The target was a transcription factor of the ArsR/SmtB family, from Pseudomonadota: MENEDAISALGALAQGTRLDTFRLLVRHEPDGLAAGDIVRQLDVPQNTLSAHLGILARAGLVRSARHSRSIIYRVDLDGLRALTLF

The starting binder was an antibody Fv: VH: EVQLQQSGPGLVKPSQTLSLTCAISGDSISNSDYAWNWIRQSPSRGLEWLGRTFYKKKWQNDYAVSVKSRITINPDTSKNQFSLQLNSVTPEDTAVYYCARIYDGDDDDDDDDDLDVWGQGTMVTVSS VL: QAVVTQPASVSGSPGQSITISCTGTSSDEAVMELVSWYQQHPGKAPKLIIYEVSKRPSGISYRFSGSKSGNTASLTISGLQAEDEANYYCSSQNALLSFGGGTKVTVL

Predicted complex (target, then binder):
Amino acid sequence: MENEDAISALGALAQGTRLDTFRLLVRHEPDGLAAGDIVRQLDVPQNTLSAHLGILARAGLVRSARHSRSIIYRVDLDGLRALTLF
Amino acid sequence: EVQLQQSGPGLVKPSQTLSLTCAISGDSISNSDYAWNWIRQSPSRGLEWLGRTFYKKKWQNDYAVSVKSRITINPDTSKNQFSLQLNSVTPEDTAVYYCARIYDGDDDDDDDDDLDVWGQGTMVTVSS
Amino acid sequence: QAVVTQPASVSGSPGQSITISCTGTSSDEAVMELVSWYQQHPGKAPKLIIYEVSKRPSGISYRFSGSKSGNTASLTISGLQAEDEANYYCSSQNALLSFGGGTKVTVL
Repeated sequence: MENEDAISALGALAQGTRLDTFRLLVRHEPDGLAAGDIVRQLDVPQNTLSAHLGILARAGLVRSARHSRSIIYRVDLDGLRALTLF
Repeated sequence: EVQLQQSGPGLVKPSQTLSLTCAISGDSISNSDYAWNWIRQSPSRGLEWLGRTFYKKKWQNDYAVSVKSRITINPDTSKNQFSLQLNSVTPEDTAVYYCARIYDGDDDDDDDDDLDVWGQGTMVTVSS
Repeated sequence: QAVVTQPASVSGSPGQSITISCTGTSSDEAVMELVSWYQQHPGKAPKLIIYEVSKRPSGISYRFSGSKSGNTASLTISGLQAEDEANYYCSSQNALLSFGGGTKVTVL
């Protein structure tokens, strides 16, 4: 992991809602959560959560996968491992 | 054929509770593949999702943050209906209100029964 | 606080093809994985015409097609006809249901 990538990942976690979202997803490994479940548990506006999920995903900390007519979010385990080993 | 039929008063006074009912035919409200939604439409706000009720292991609700403090959506399994209650209304709540069945299942089968179904709409005016 | 945005209006002449865009407002492209399109004529409820980006319900004309590229979904109406004059809404169902502002299609 390059220094620029580590700075991006740490920057993505340096916000309360993004940190709460990330920690919630860690607790739900390996199954992950749909965005609606995250909205319900964190009680945040839908558009605010979508922006934060985008920032976390771009930083390599979260990924999503389509499961039928649901999008499931999980921790990006490769991104997390790379950050912890940095 | 799945159909949604709305009922309820079209005039509500400020500070009172707006109450609407949506009757379902052709499907069960307990069908776990679907969520039962309320959506409203006004010239100033366009289409606005308000909330839903659905059954997955238990009855659950989701509400839009903008109305979460004032809204209740209740299923009635014995009548195969669901309701909207919106408390403390103001003229800004004036809109056409729709109920809708919207797919929320894990099956990727493209059956026609998986399609969205909307009620006819109810114009609700909030005025003295 | 829109999750998706649309142009306010699009126009075309009979027989032409037009395209309506629906763009996500966040960098999370997953928002655009489950886009639906609705047609609404005046005084009527919205009618589903495209779901899951590109799928057409039974009874919807093949003149309606959907696609996406990156963070933008598109509805294309080919062979434009007078009855296509309506408002068109895209929606995202990633977190919860959210609608775009709508696009008025005018047939010249």

Numbering runs sequentially along each chain, and residues without a VH or VL label belong to the target. The site spanned a helical stretch from A35 to R58 and a strand-loop-strand segment from S64 to Y73. VH met R40, D43 and the loop at S68 and R69, while VL reached from Q46 across I71 and Y73 to R66.

Every structure and outcome here was computed, and none was measured. Each trial edited the best design so far, called the reference, and was compared with it.

## Trial 1

We begin with VH D107S + VL N94V. VH D107, in CDR-H3, made a backbone hydrogen bond to S68, and VL N94, in CDR-L3, packed against I71 and hydrogen-bonded to Y73. The pair was predicted to be neutral, so the start remained the reference. Serine kept the backbone bond, which needs no particular side chain. Valine still met I71 but lost the bond to Y73, at no evident net cost.

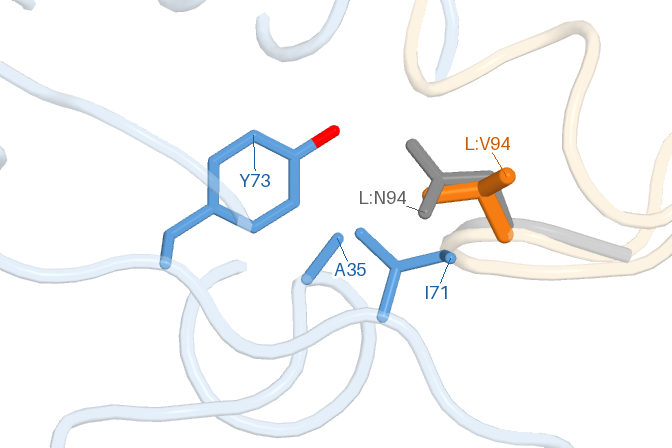
VL N94V near A35, I71 and Y73, with the old side chain gray, the new one orange and target residues blue. Dashes in these pictures mark polar contacts in a single prediction; a bond that most other predictions lack is treated as absent in the text.

## Trial 2

Next came VL L34V + L96V. VL L34, in CDR-L1, lay against R69, S70 and I71, while VL L96, in CDR-L3, made a backbone hydrogen bond to Q46. Computed binding went up, and this became the reference. VL V34 added R66 to its contacts, and VL V96 traded the bond for packing on Q46. Nearby, VL S36 gained a hydrogen bond to R69. Shorter side chains may have let VL settle closer, though this trial alone could not divide the credit.

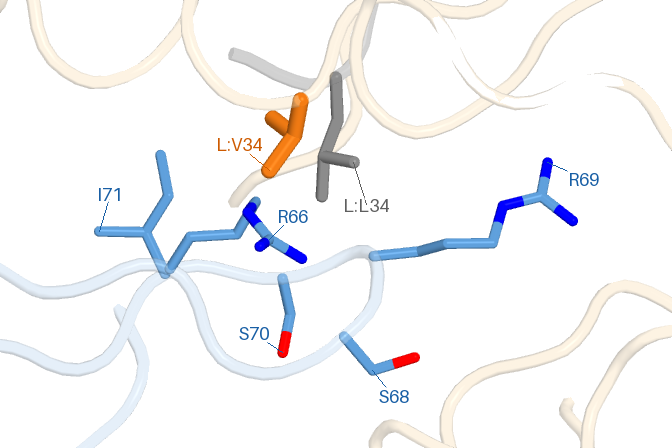
VL L34V beside R66, S68, R69, S70 and I71.

## Trial 3

VL S26N + V34P changed CDR-L1 twice. VL S26 only grazed S50, whereas VL V34 rested on R66 and on R69 through I71. The variant was predicted to bind far worse, and it could not be placed reliably on the target. Proline restricts the backbone and removes its amide hydrogen, so it may have distorted the loop, but the asparagine could not be cleared of blame.

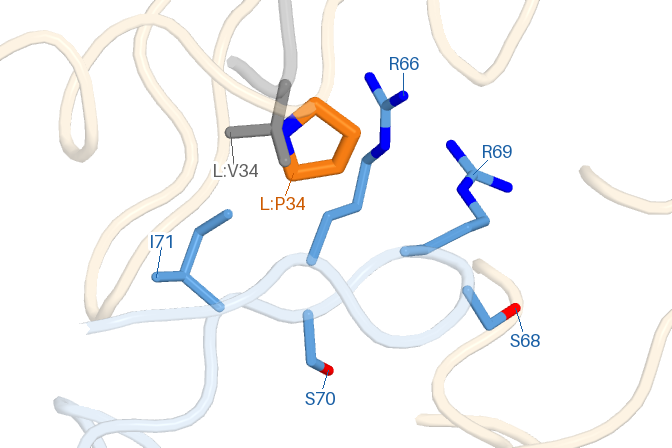
VL V34P with R66 and S68 through I71.

## Trial 4

VH D106T + VL S36A altered two residues facing the target's hairpin. VH D106 packed against H67 and bonded to it through the backbone, and VL S36 hydrogen-bonded to R69. Computed binding held level, and the reference stayed. Threonine preserved both H67 contacts and added I72, while alanine barely reached R69. Either the serine's bond mattered little or the added packing offset its loss.

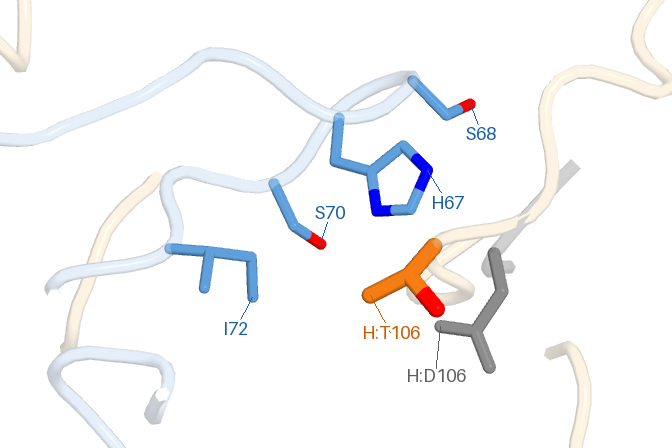
VH D106T near H67, S68, S70 and I72.

## Trial 5

VL V96L restored the starting leucine where valine had been packing on Q46. The edit was predicted to be neutral and was not kept. Leucine packed on Q46 too, and recovered the backbone hydrogen bond. Since either residue served here, the gain in trial 2 most likely came from VL L34V.

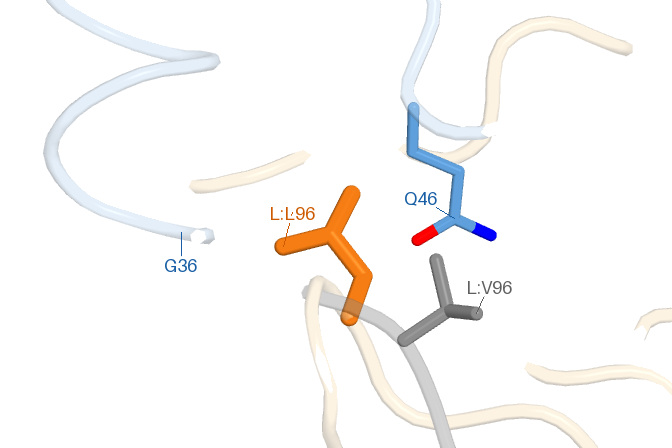
VL V96L beside G36 and Q46.

## Trial 6

In VH D106N + VL E52D, the first edit replaced the aspartate lying against H67. The second shortened a CDR-L2 glutamate that packed on R66 and S68 and formed a salt bridge with R66. Computed binding went down. VL D52 kept the bridge but lost the packing, and VH N106 only brushed the hairpin. Charge pairing alone was apparently not enough, though either loss could have been responsible.

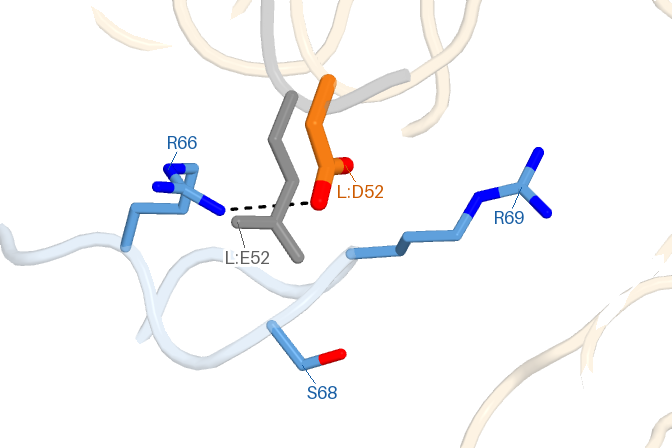
VL E52D facing R66, S68 and R69.

## Trial 7

VL D28N removed a charge from CDR-L1, where the aspartate touched S50 and hydrogen-bonded to Y73. This design was predicted to bind better and took over as the reference. Asparagine kept the Y73 bond, added bonds to the side chain and backbone of S50, and packed against G54. An amide can donate hydrogen bonds as well as accept them, which probably suited this uncharged patch of helix better than a carboxylate did.

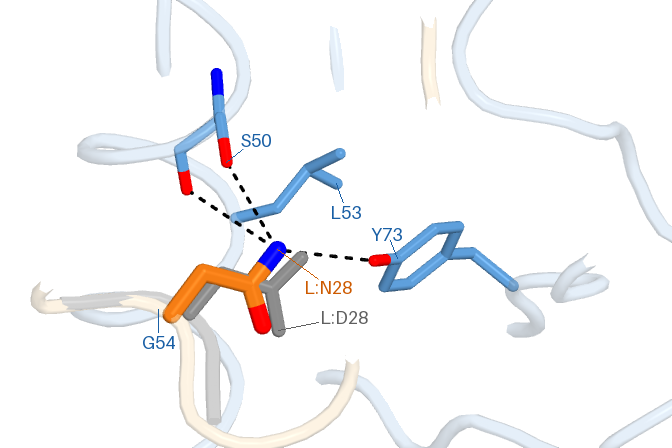
VL D28N among S50, L53, G54 and Y73.

## Trial 8

VL A30Y put an aromatic ring in place of a CDR-L1 alanine that sat against I71. The edit was predicted to be strongly deleterious. No dependable arrangement of the complex emerged, so there were no new contacts to inspect. Plausibly the long, rigid side chain did not fit between the loop and the target's strands.

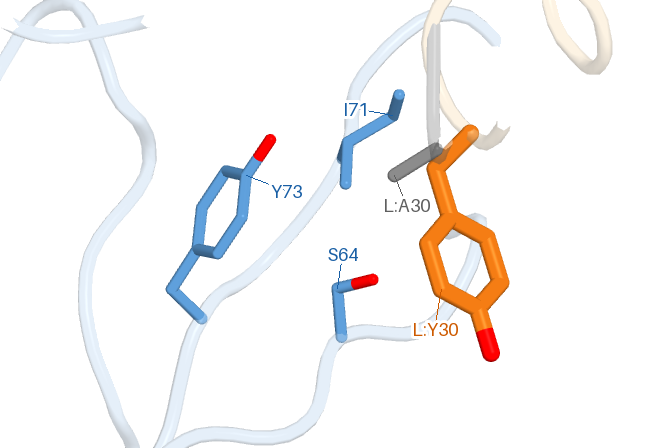
VL A30Y near S64, I71 and Y73.

## Trial 9

VL N94Y + V96L changed CDR-L3, where VL N94 now hydrogen-bonded to S50 and Y73 and VL V96 touched Q46. Computed binding rose, and both edits were carried forward. The tyrosine packed against A35, S50, I71 and Y73 while keeping a bond to Y73, and leucine regained its backbone bond to Q46. Because VL V96L alone had been neutral on an earlier reference, the ring, spanning helices and strand, was the likelier cause.

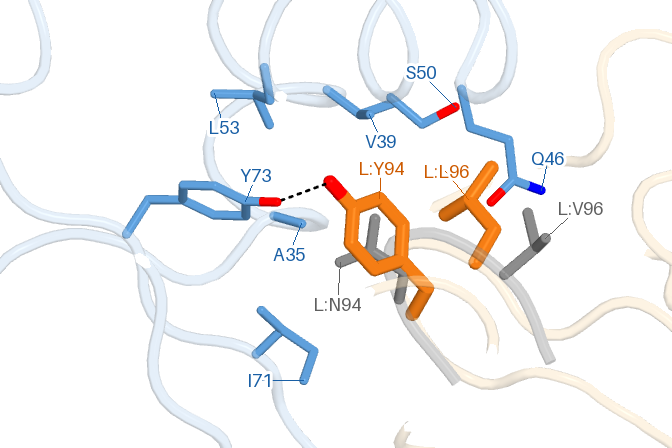
VL N94Y + V96L with A35, V39, Q46, S50, L53, I71 and Y73.

## Trial 10

VH F54R placed a positive charge in CDR-H2, where phenylalanine had packed against R40. The variant was predicted to bind about as well as the reference, which was retained. Arginine formed a salt bridge with D37 but also sat close to the like-charged R40, so attraction and repulsion may have cancelled.

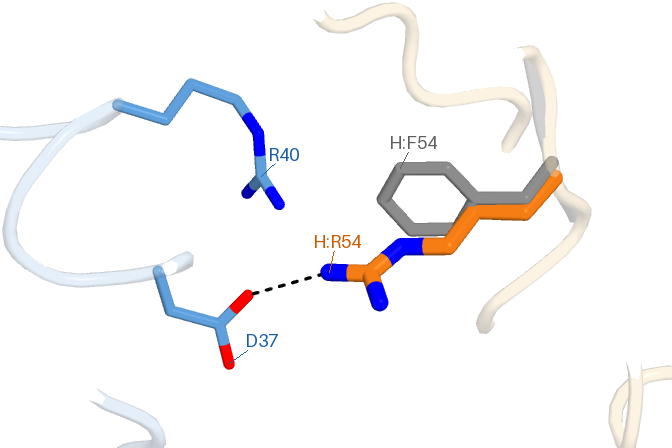
VH F54R near D37 and R40.

## Trial 11

VL A30I returned to the CDR-L1 alanine, by now only lightly touching S64, I71 and Y73. Computed binding was essentially unchanged, and alanine stayed. Isoleucine packed on I71, while VL N28 lost its contact with G54. Taken with trial 8, this suggested room for a moderate aliphatic side chain, but no reward for filling it.

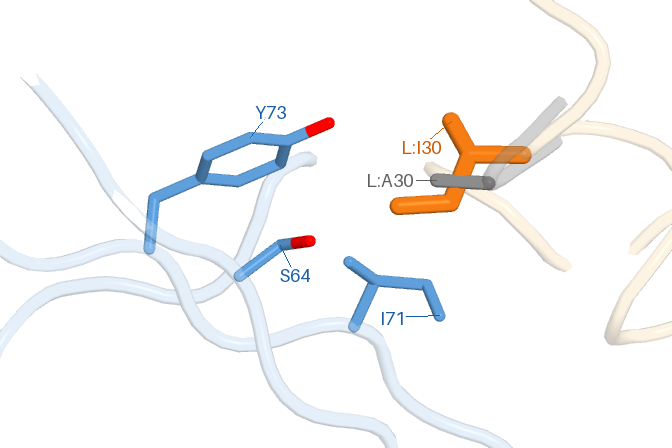
VL A30I beside S64, I71 and Y73.

## Trial 12

VH D108Y + VL E52Y exchanged two acids for tyrosines. VH D108 hardly touched S68, while VL E52 formed a salt bridge with R66, hydrogen-bonded to S68 and packed on S68 and R69. Computed binding fell sharply. VH Y108 found no lasting contact, VL Y52 kept only packing on S68, and VH Y103 and VL Y51 both came away from R69. Losing negative charge beside two arginines was a likely cause, although the edits were not separated.

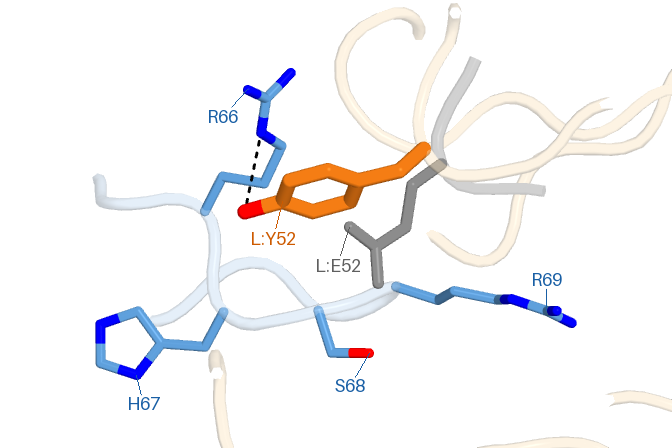
VL E52Y facing R66, H67, S68 and R69.

## Trial 13

VL L96W enlarged the leucine that packed on Q46 and bonded to it through the backbone. The result was predicted to bind worse. Tryptophan lay against V39 instead, both Q46 contacts disappeared, and neighboring VL A95 left A35. Leucine and valine had each stayed with Q46, so the indole was probably too bulky to sit the same way.

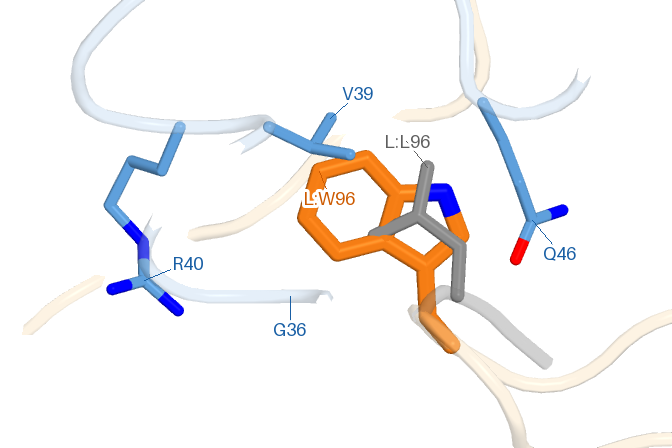
VL L96W near G36, V39, R40 and Q46.

## Trial 14

VL Y94L replaced the tyrosine that contacted A35, S50, I71 and Y73. The prediction was strongly deleterious. Leucine still reached S50 and I71, but lost A35 and both the packing and the hydrogen bond with Y73. Like the valine of trial 1, it covered less of this patch, suggesting that hydrophobicity could not substitute for a broad, flat ring.

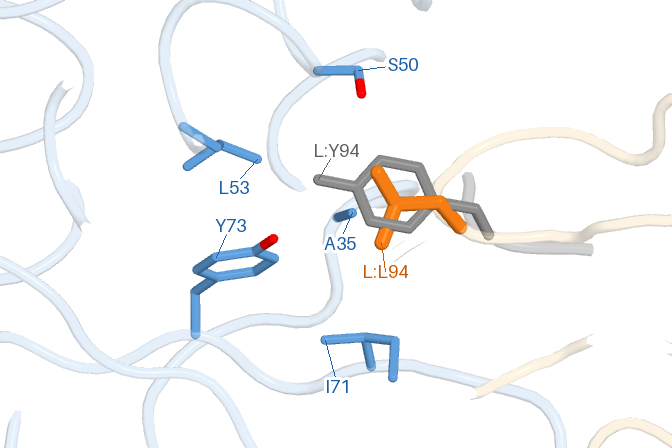
VL Y94L among A35, S50, L53, I71 and Y73.

## Trial 15

VL Y94F + S98N removed the tyrosine hydroxyl that bonded to Y73 and replaced a CDR-L3 serine that bonded to Q46. Together they were predicted to be neutral, leaving the reference in place. Phenylalanine kept all of the ring's packing and added L53, while asparagine maintained the Q46 bond. Set beside trial 14, this pointed to the ring as more important than its hydroxyl.

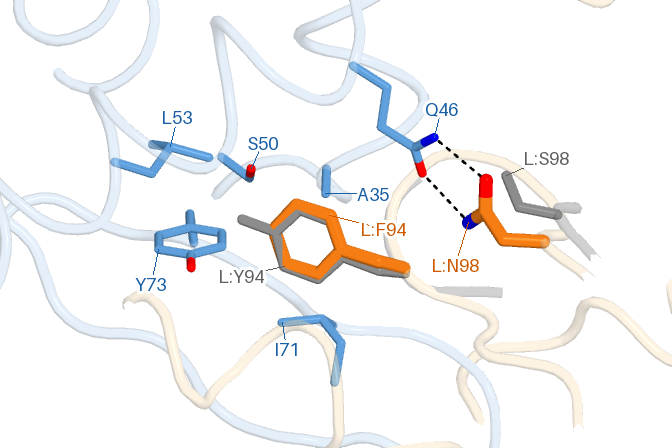
VL Y94F + S98N with A35, Q46, S50, L53, I71 and Y73.

## Trial 16

VL S26T + E33G edited CDR-L1, where VL S26 now hydrogen-bonded to S50 and VL E33 skimmed R66 and I71. Computed binding dropped. Threonine held no consistent contact, glycine scarcely met I71, and the distant salt bridge from VH K68 to D43 was lost. The missing S50 bond or a more flexible loop might have shifted the binder, but neither edit was tested alone.

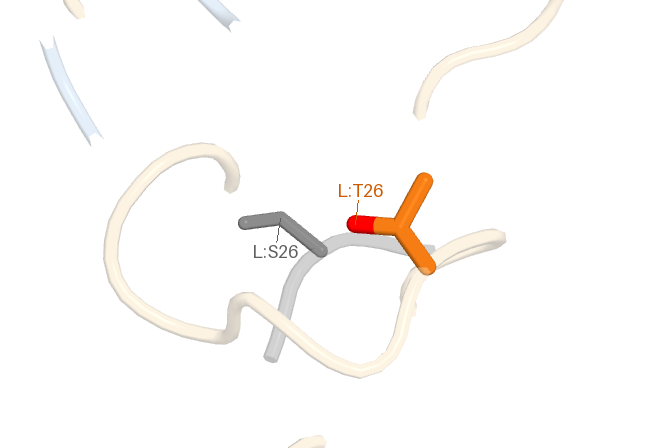
VL S26T, with the old binder laid onto the new pose and no target residue near enough to draw.

## Trial 17

VH L115E added another acid to CDR-H3, replacing a leucine that was barely in contact with R69. The edit was predicted to be beneficial, giving a new reference. The glutamate had no steady partner on the target, so its contacts did not explain the gain. Elsewhere, VH D108 gained packing on H67 and a bond to the S68 backbone, while VL S36 and VL E52 lost contacts with R69. A reshaped loop or longer-range attraction to the arginines was possible.

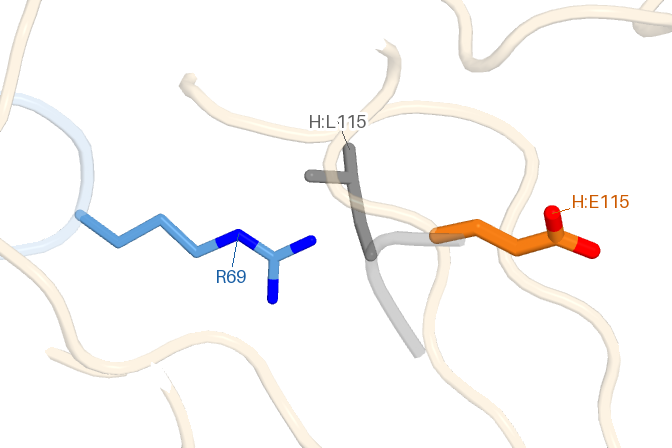
VH L115E with R69.

## Trial 18

VH D106L + VL S36R replaced an aspartate packed on H67 and a serine that now only grazed R69. This variant was predicted to bind far worse, with no trustworthy placement on the target. An arginine beside R69 could have brought crowding and repulsion, and leucine may have suited the acidic loop poorly. The smaller replacements in trial 4 had been tolerated, but here the blame could not be assigned.

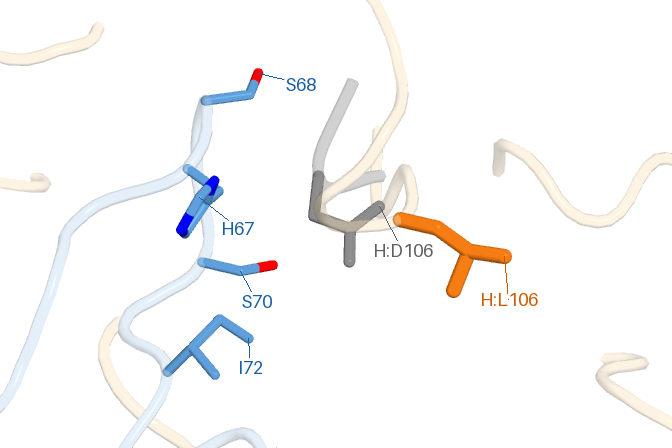
VH D106L near H67, S68, S70 and I72, with the variant laid onto the earlier design's pose.

## The resulting design

The best design overall came from trial 17: VH: EVQLQQSGPGLVKPSQTLSLTCAISGDSISNSDYAWNWIRQSPSRGLEWLGRTFYKKKWQNDYAVSVKSRITINPDTSKNQFSLQLNSVTPEDTAVYYCARIYDGDDDDDDDDDEDVWGQGTMVTVSS VL: QAVVTQPASVSGSPGQSITISCTGTSSNEAVMEVVSWYQQHPGKAPKLIIYEVSKRPSGISYRFSGSKSGNTASLTISGLQAEDEANYYCSSQYALLSFGGGTKVTVL

It differed from the start by VH L115E and VL D28N + L34V + N94Y, with VL position 96 back at leucine. It was predicted to bind far better than the start, and its interface was modelled with confidence.

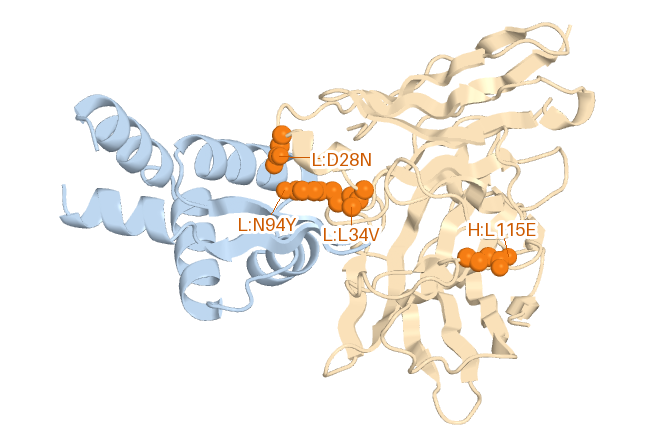
The final complex, with the target pale blue, the binder pale orange and side chains that differ from the start as orange spheres.

## What the target wanted

The predictions favored an aromatic ring at VL 94, covering A35, S50, I71 and Y73, and a neutral amide at VL 28, hydrogen-bonding to S50 and Y73. They also favored a compact valine at VL 34 against R66, R69 and I71, and leucine or valine at VL 96 against Q46.

Around the basic hairpin they favored acids. VL E52 paired with R66 and VH D116 with R69, and glutamate at VH 115 helped without a direct partner. Across the site, VH D62 and VH K68 formed salt bridges with R40 and D43, though neither was edited.

The clearest things to avoid were tyrosine at VL 30, tryptophan at VL 96 and leucine in place of the ring at VL 94. With less certainty, since these edits came in pairs, the predictions also disfavored proline at VL 34, arginine at VL 36, asparagine or leucine at VH 106, and replacing VL S26, VL E33, VL E52 or VH D108.